The target is an ArsR family transcriptional regulator from Herpetosiphonaceae.

Target sequence: MTGIIELIAQTTGCCAPASAGLNETEAEAISADFQVFAHPVRVQLLTLLTNSTDDVCVCDLEAAVAVKQPTVSYHLKLLREAGLVSCERRGPWAYYRVERERLASLKARINRHLDTWNR

Starting minibinder sequence: GSSSSEEDIKEMKDFVEDFIRNNDDEELREKAREYLEDFKEAKRDDPRIDLEGFKEAMMEEIEELAG

Structure prediction before any mutation:
């Protein structure tokens, strides 16, 4: 029945109740938001950064986790690419800070979605 | 997308070896070797480590060192 999908599209204008669920594109977008947090090292780094009143030297971030410097750099890059942290070089050292408006926006998107899992 | 850890490790090795062949700065070569060795350990310990992200982290640090 190679044409069954094509036949359905031709013979029905039926609207599935799309408001009850997510399409694939929407599901991928929210999944990506969750994935930003979905690693123990990233949770540790974000927690340290959000609890700090000042920018944090990369050396202190590396000392706070049990992985080696290239793996720390990898996780910091993922956080930076997501817009949650930024980096500034001061002499030989990189200093990191959390982007609080960007973090708030991410949290708002996640919370809006989680609220749909409630009545 | 993740693939088998062995396949990803081979690809990282090829990437680093290609970088070393095309770059004559020994400090940058040594940094690339550090990334390869750590990727092997990290990927064996945690399959969630993404190959493309690790390559990009390496190149960003190398560009920073070269600048």
């Amino acid at each position: 029945m190679t044409g069954i999908i094509e036949l359905i599209a031709q013979t029905t204008g039926c609207c599935a109740p799309a408001s009850a669920g997510l399409n694939e594109t929407e599901a991928e977008a929210i999944s990506a938001d969750f994935q930003v947090f979905a690693h123990p090292v990233r949770v540790q780094l974000l927690t340290l950064l959000t609890n700090s009143t000042d920018d944090v030297c990369v050396c202190d971030l590396e000392a706070a986790v049990a992985v080696k410097q290239p793996t720390v750099s990898y996780h910091l890059k993922l956080l930076r690419e997501a817009g949650l942290v930024s980096c500034e070089r001061r002499g030989p050292w990189a200093y990191y800070r959390v982007e609080r408006e960007r973090l708030a926006s991410l949290k708002a998107r996640i919370n809006r979605h989680l609220d749909t899992w409630n009545r | 997308g993740s693939s088998s850890s062995e396949e990803d490790i081979k690809e990282m090795k090829d990437f680093v070896e290609d970088f070393i062949r095309n770059n004559d700065d020994e400090e940058l070569r040594e940094k690339a070797r550090e990334y390869l060795e750590d990727f092997k350990e990290a990927k064996r310990d945690d399959p969630r480590i993404d190959l493309e992200g690790f390559k990009e982290a390496m190149m960003e640090e190398i560009e920073e060192l070269a600048g």

Every structure and outcome here is a computed prediction, with no laboratory measurement behind it.

Q: In the binder's third helix, Glu60 and Glu64 form salt bridges with target Arg80 and Arg89, respectively. Does E60Q+E64Q lose or gain affinity relative to the starting design, our first baseline?

A: It loses a great deal of predicted affinity. Gln60 hydrogen-bonds to target Glu81, while Gln64 only grazes Arg89. Removing negative charge beside these arginines probably hurts, though the swaps cannot be judged separately.

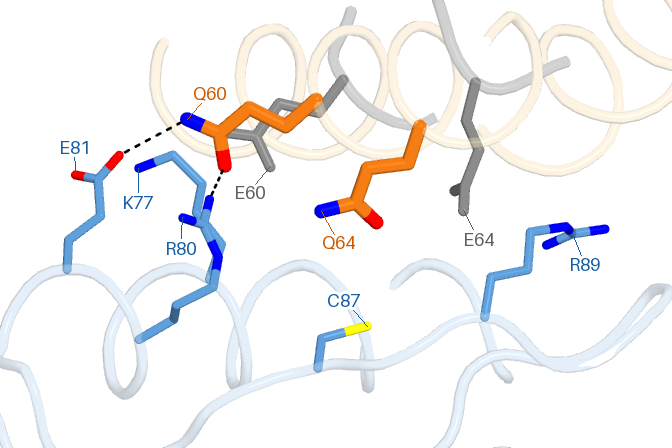
E60Q+E64Q near target Lys77, Arg80, Glu81 and Arg89, with old side chains gray, new ones orange and target residues blue. Each close-up shows one of several predicted models, with close polar atoms joined by dashes; the text counts only contacts that most of the models share.

Q: E60I+E64D alters the same arginine-paired glutamates. Would skipping it mean missing a better binder?

A: No, predicted binding declines sharply. Asp64 still pairs with target Arg89, but Ile60 makes no lasting contact, which casts suspicion on position 60.

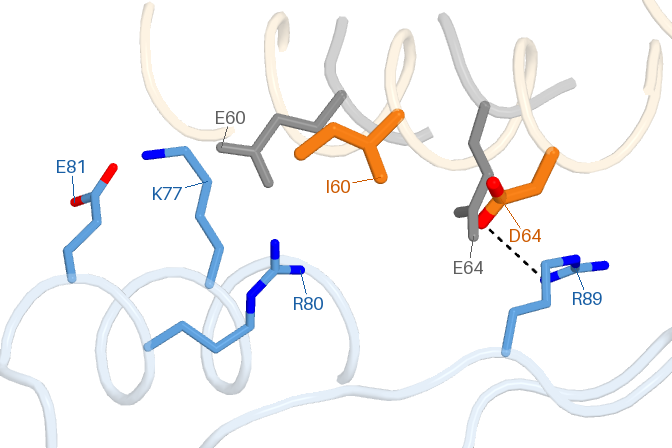
E60I+E64D near target Lys77, Arg80 and Arg89.

Q: The binder's loop residue Asp46 hydrogen-bonds to target His39, and its third-helix Phe54 nestles against target Pro70, Thr71 and Tyr74. Does D46E+F54Y tighten or loosen binding?

A: It loosens it, by the prediction. Glu46 keeps the bond, and Tyr54 trades packing against Thr71 for a hydrogen bond. A hydroxyl may suit this spot poorly, but either swap could be responsible.

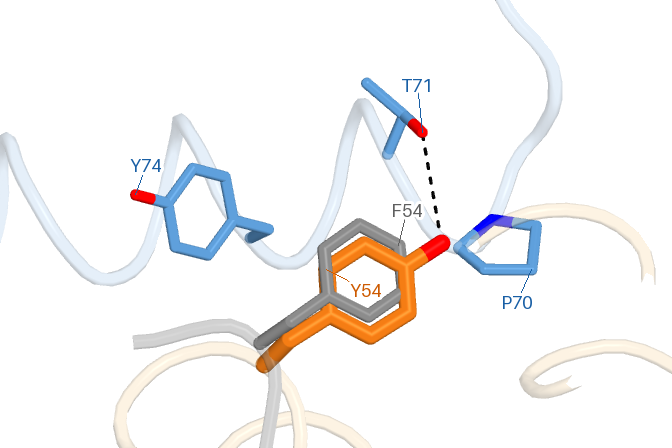
F54Y beside target Pro70, Thr71 and Tyr74.

Q: Tyr35, in the binder's second helix, rests on target Pro70. How does Y35V compare with the baseline?

A: Its predicted affinity falls short. Val35 still reaches Pro70, but probably covers the proline less well than a broad aromatic ring.

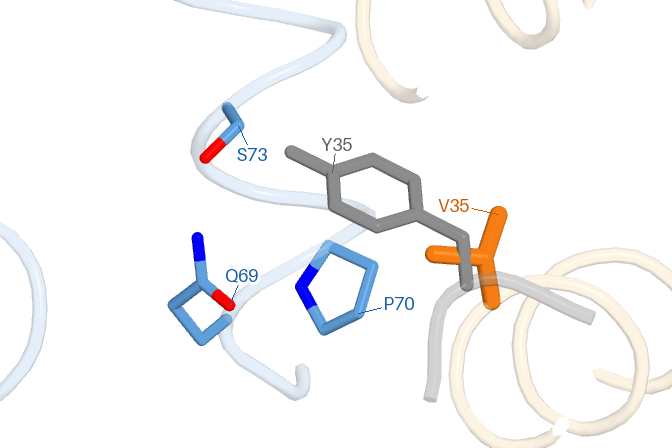
Y35V beside target Gln69, Pro70 and Ser73.

Q: Asp38, in that same helix, lies against target Lys68 and Pro70 and hydrogen-bonds to the backbone and side chain of target Thr71. Suppose we introduce D38M: what happens?

A: Predicted binding weakens greatly, and the binder cannot be placed reliably. Methionine cannot reproduce the carboxylate's hydrogen bonds, which likely anchor the complex.

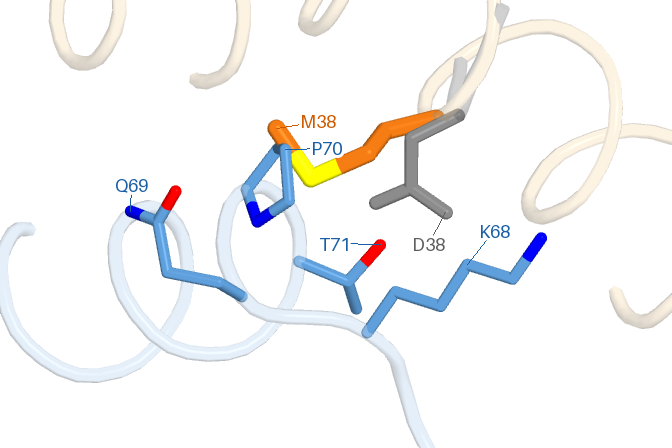
D38M laid onto the baseline pose, near target Lys68, Pro70 and Thr71.

Q: The binder's second-helix Lys31 hydrogen-bonds to target Gln69, and Glu64 pairs with target Arg89. Does K31Y+E64M lose or gain affinity?

A: It loses predicted affinity. Tyr31 finds no steady partner, while Met64 lies against target Arg89 and Ala94, making a backbone hydrogen bond but no salt bridge. Either lost interaction could matter.

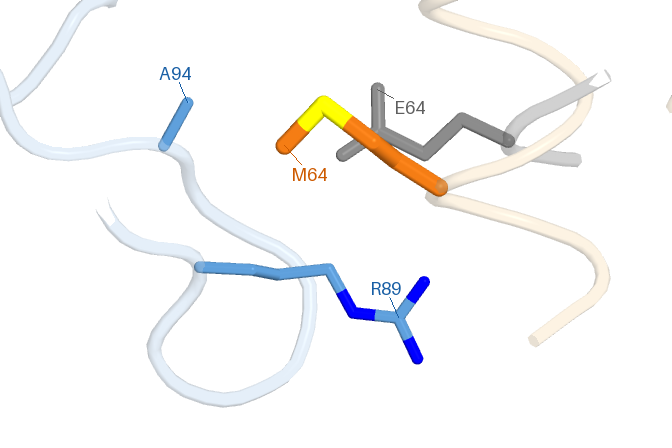
E64M beside target Arg89 and Ala94.

Q: Ser5 and Glu7, in the binder's first helix, have no regular contact with the target. Would dropping S5V+E7R mean missing a better binder?

A: Yes, it is predicted to bind better and becomes the baseline. Neither new residue engages the target, so the contacts leave the gain unexplained.

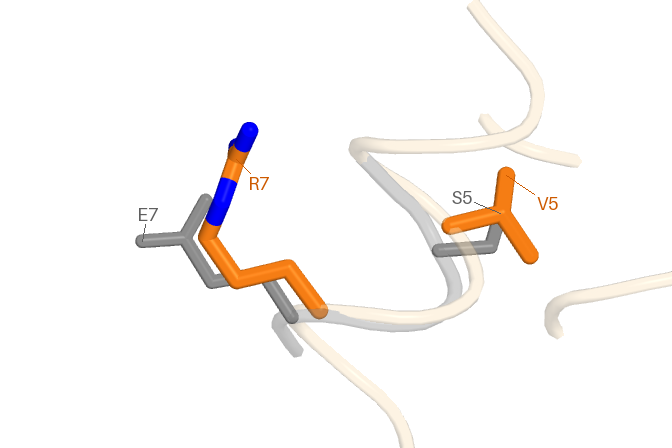
S5V+E7R, with no target residue close enough to draw.

Q: Binder Asp46 bonds to target His39, while third-helix Gly53 just brushes target Tyr74 and Lys77. With D46N+G53L, is binding tightened or loosened?

A: Loosened, as modelled. Asn46 keeps the bond and Leu53 meets target Tyr74, Lys77 and Leu78. Binder Glu60 gains a salt bridge to Lys77, while binder Ala57 leaves Tyr74. Leucine may be too bulky, or the charge at 46 may be missed.

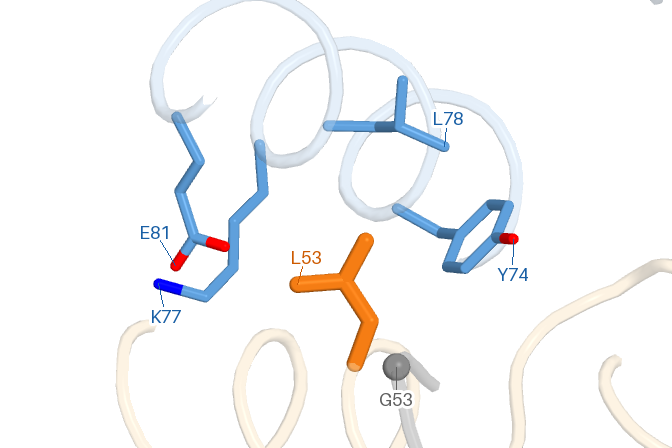
G53L beside target Tyr74, Lys77 and Leu78.

Q: Ser2 sits at the start of the binder's first helix, without a target partner. How does S2G compare with the baseline?

A: Its predicted affinity is a close match. Gly2 also stays out of the interface, and the swap is not kept.

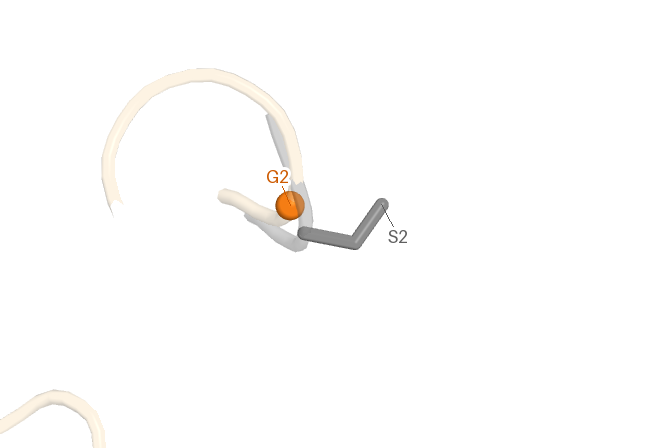
S2G, with no target residue close enough to draw.

Q: Binder Asn23 lies in a loop off the interface, and Tyr35 covers target Pro70. What would N23T+Y35H do?

A: Predicted binding drops steeply. Thr23 stays unengaged, His35 still meets Pro70, and binder Glu61 gains a hydrogen bond to target Ser73. The contacts hardly explain the loss, though a smaller, more polar ring or a disturbed loop might.

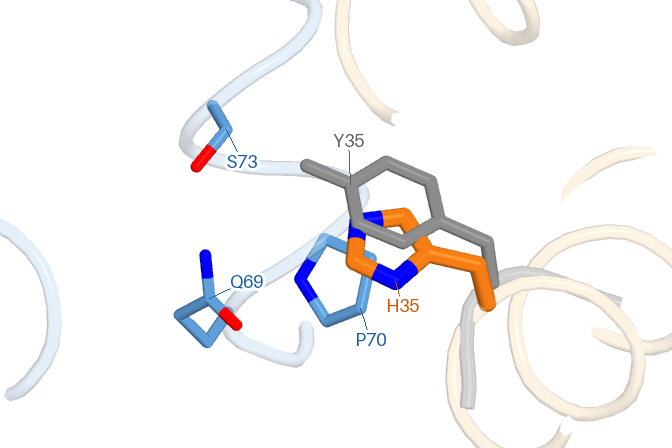
Y35H beside target Gln69, Pro70 and Ser73.

Q: Y35H+D38N changes both the ring on target Pro70 and the aspartate holding target Thr71. Is affinity lost or gained?

A: Much predicted affinity is lost, and no dependable arrangement of the complex emerges. Asparagine may be a poor substitute for the charged acceptor, but Y35H could also account for the damage.

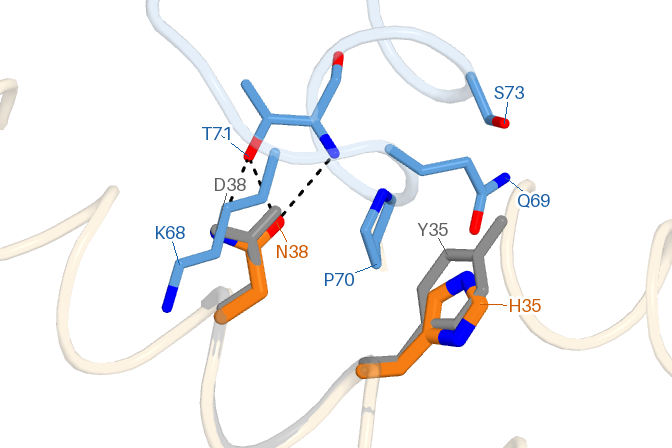
Y35H+D38N near target Lys68, Pro70 and Thr71.

Q: The binder's second-helix Ala42 scarcely reaches target Thr71, and its third-helix Glu61 hydrogen-bonds to target Gln69. Would passing over A42Q+E61D cost us a better binder?

A: Yes, predicted binding improves, making this design the baseline. Gln42 rests against Thr71, and Asp61 bonds to target Ser73 as well as Gln69. Binder Tyr35 also gains a bond to Gln69, although binder Glu41 loses its salt bridge to target Lys68. Together the swaps seem to fit this polar patch better.

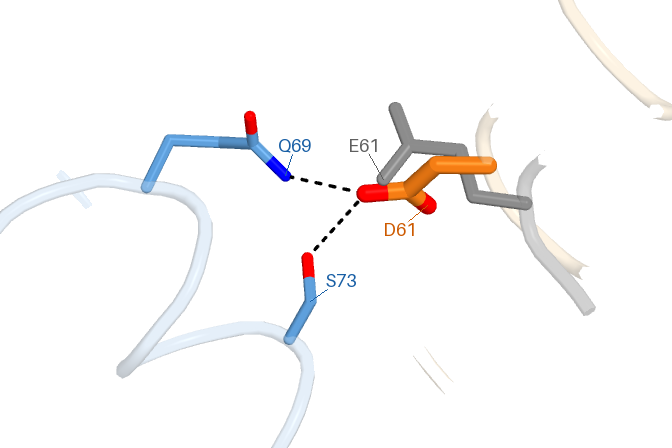
E61D beside target Gln69 and Ser73.

Q: Binder Gly53 still only skims target Tyr74 and Lys77. With G53V, is binding tightened or loosened?

A: Tightened, by the prediction, and the swap joins the baseline. Val53 fits against target Tyr74, Lys77 and Leu78, probably filling space that glycine leaves empty. Binder Ala57 shifts from Tyr74 to target Ser73, and binder Glu60 adds a salt bridge to Lys77. Leucine reaches the same residues, so that earlier loss may reflect its size or the accompanying D46N.

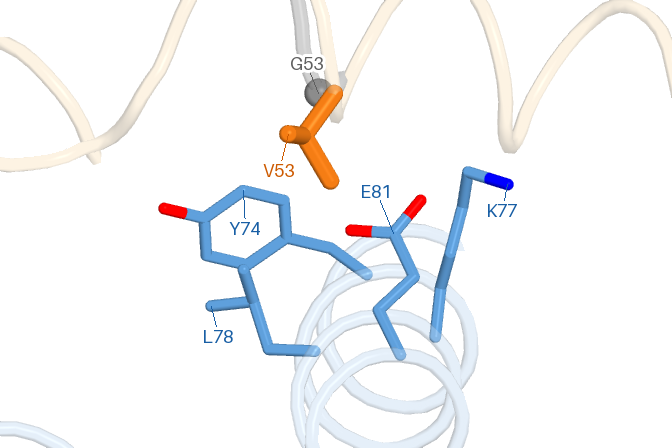
G53V beside target Tyr74, Lys77 and Leu78.

Q: Binder Glu60 now pairs with both target Lys77 and Arg80. How does E60W measure up to the baseline?

A: It falls short in predicted affinity. Trp60 gives up those salt bridges and leans on target Cys87. This lone swap suggests that charge is worth more than bulk here.

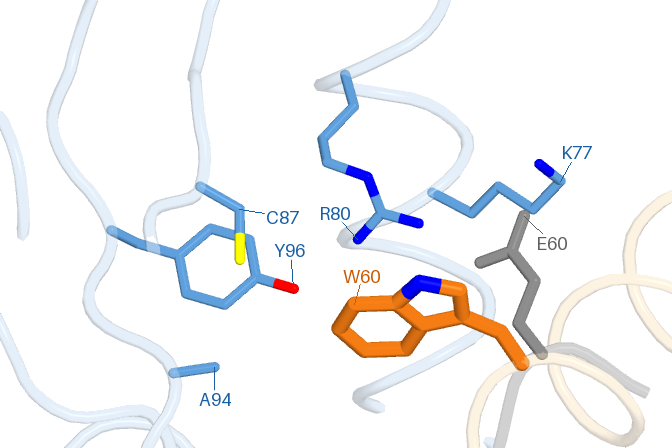
E60W near target Lys77, Arg80 and Cys87.

Q: Binder Tyr35 bonds to target Gln69 and covers Pro70, while binder Gln42 rests on target Thr71. Suppose we make Y35F+Q42N: what follows?

A: Binding is expected to weaken. Phe35 keeps Pro70 but lacks the bonding hydroxyl, and the shorter Asn42 hardly reaches Thr71. Binder Phe54 also leaves Thr71, though binder Glu41 regains target Lys68. Both trimmed side chains may contribute.

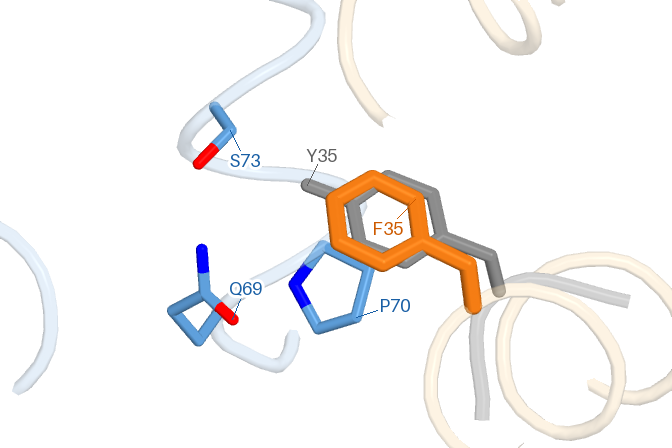
Y35F beside target Gln69, Pro70 and Ser73.

Q: Binder Asp46 now only grazes target His39, and Ala57, in the third helix, sits against target Ser73. Does D46L+A57Q lose or gain affinity?

A: It loses predicted affinity. Leu46 has no stable partner, while Gln57 spreads over target Ser73, Tyr74 and Lys77 and bonds to Arg80. Other polar contacts form too, but binder Phe54 and Glu56 lose their packing against target Thr71 and Lys77, respectively. Crowding at 57 or a hydrophobic residue in the loop may outweigh the additions.

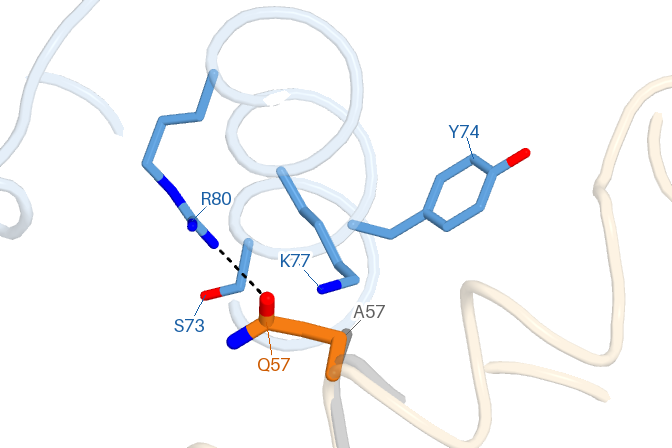
A57Q beside target Ser73, Tyr74, Lys77 and Arg80.

Q: The binder's loop residue Ile49 touches target Tyr74, and Glu64 pairs with target Arg89. Would leaving out I49L+E64Y forfeit a better binder?

A: No, predicted binding is about the same, and the baseline stands. Leu49 keeps Tyr74. Tyr64 lies against target Arg89 and Pro92 and bonds to the backbone of target Gly91, perhaps offsetting the lost salt bridge.

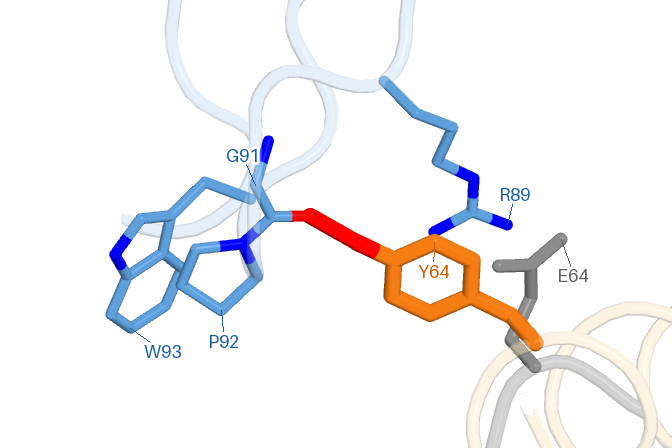
E64Y beside target Arg89, Gly91 and Pro92.

Q: Binder Asp24 and Asp25 occupy a loop without lasting target contacts. Does D24E+D25N tighten or loosen binding?

A: Seemingly neither, as modelled. The new residues also stay off the interface, and neither is carried forward.

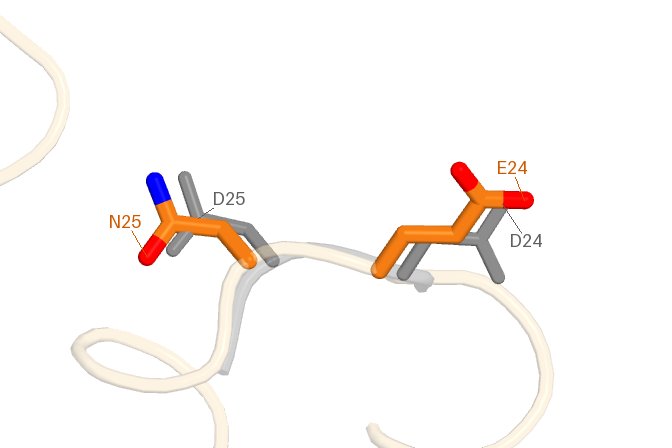
D24E+D25N, with no target residue close enough to draw.

Q: Binder Phe54 spans target Pro70, Thr71 and Tyr74. How does F54L compare with the baseline?

A: Its predicted affinity is lower. Leu54 retains only Tyr74. New hydrogen bonds from binder Tyr35 and Gln42 to target Ser73 and His75 apparently cannot make up for the ring's broad coverage.

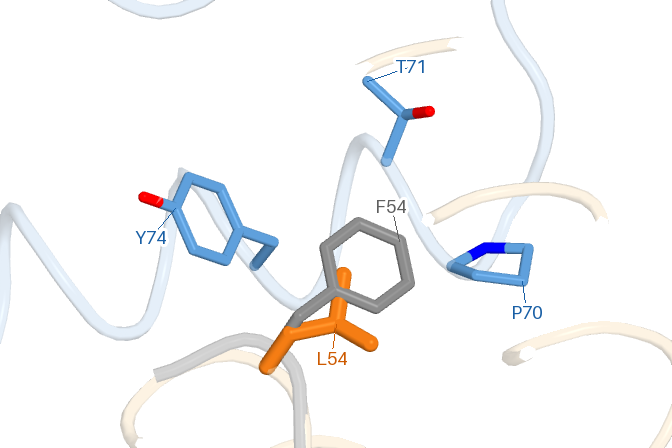
F54L beside target Pro70, Thr71 and Tyr74.

The best design carries S5V+E7R+A42Q+G53V+E61D and is predicted to bind far better than the start.

Final sequence: GSSSVERDIKEMKDFVEDFIRNNDDEELREKAREYLEDFKEQKRDDPRIDLEVFKEAMMEDIEELAG

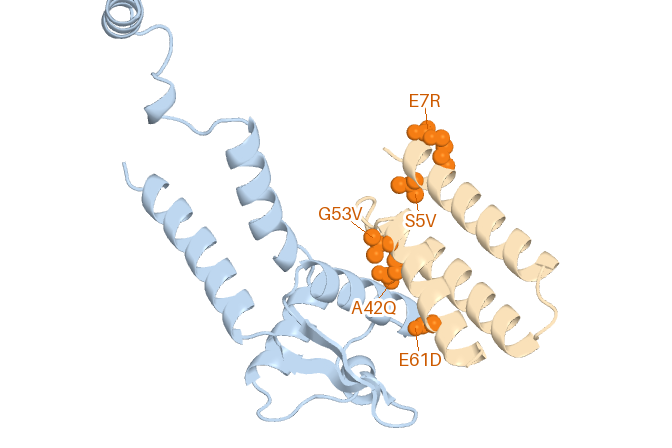
The final complex, with the target pale blue, the binder pale orange and side chains that differ from the start as orange spheres.

What does this target want from a binder? The predictions favor close packing along the target helix bearing Pro70, Thr71 and Tyr74, supplied by aromatic rings at binder positions 35 and 54, tyrosine and phenylalanine respectively, and a compact valine at 53. Around these, they favor binder Asp38 hydrogen-bonding to target Thr71, and binder Glu60 facing target Lys77 and Arg80. Binder Gln42 and Asp61 help as a pair, meeting target Thr71, Gln69 and Ser73. Binder Val5 and Arg7 also help together, for no reason visible in the contacts.

Binder position 64 looks more permissive, since tyrosine serves about as well as glutamate when accompanied by I49L. The predictions argue against replacing Asp38, removing the charge at 60, or shrinking the rings at 35 and 54. They also counsel caution with long side chains at 53 and 57, where designs can gain contacts and still lose predicted affinity.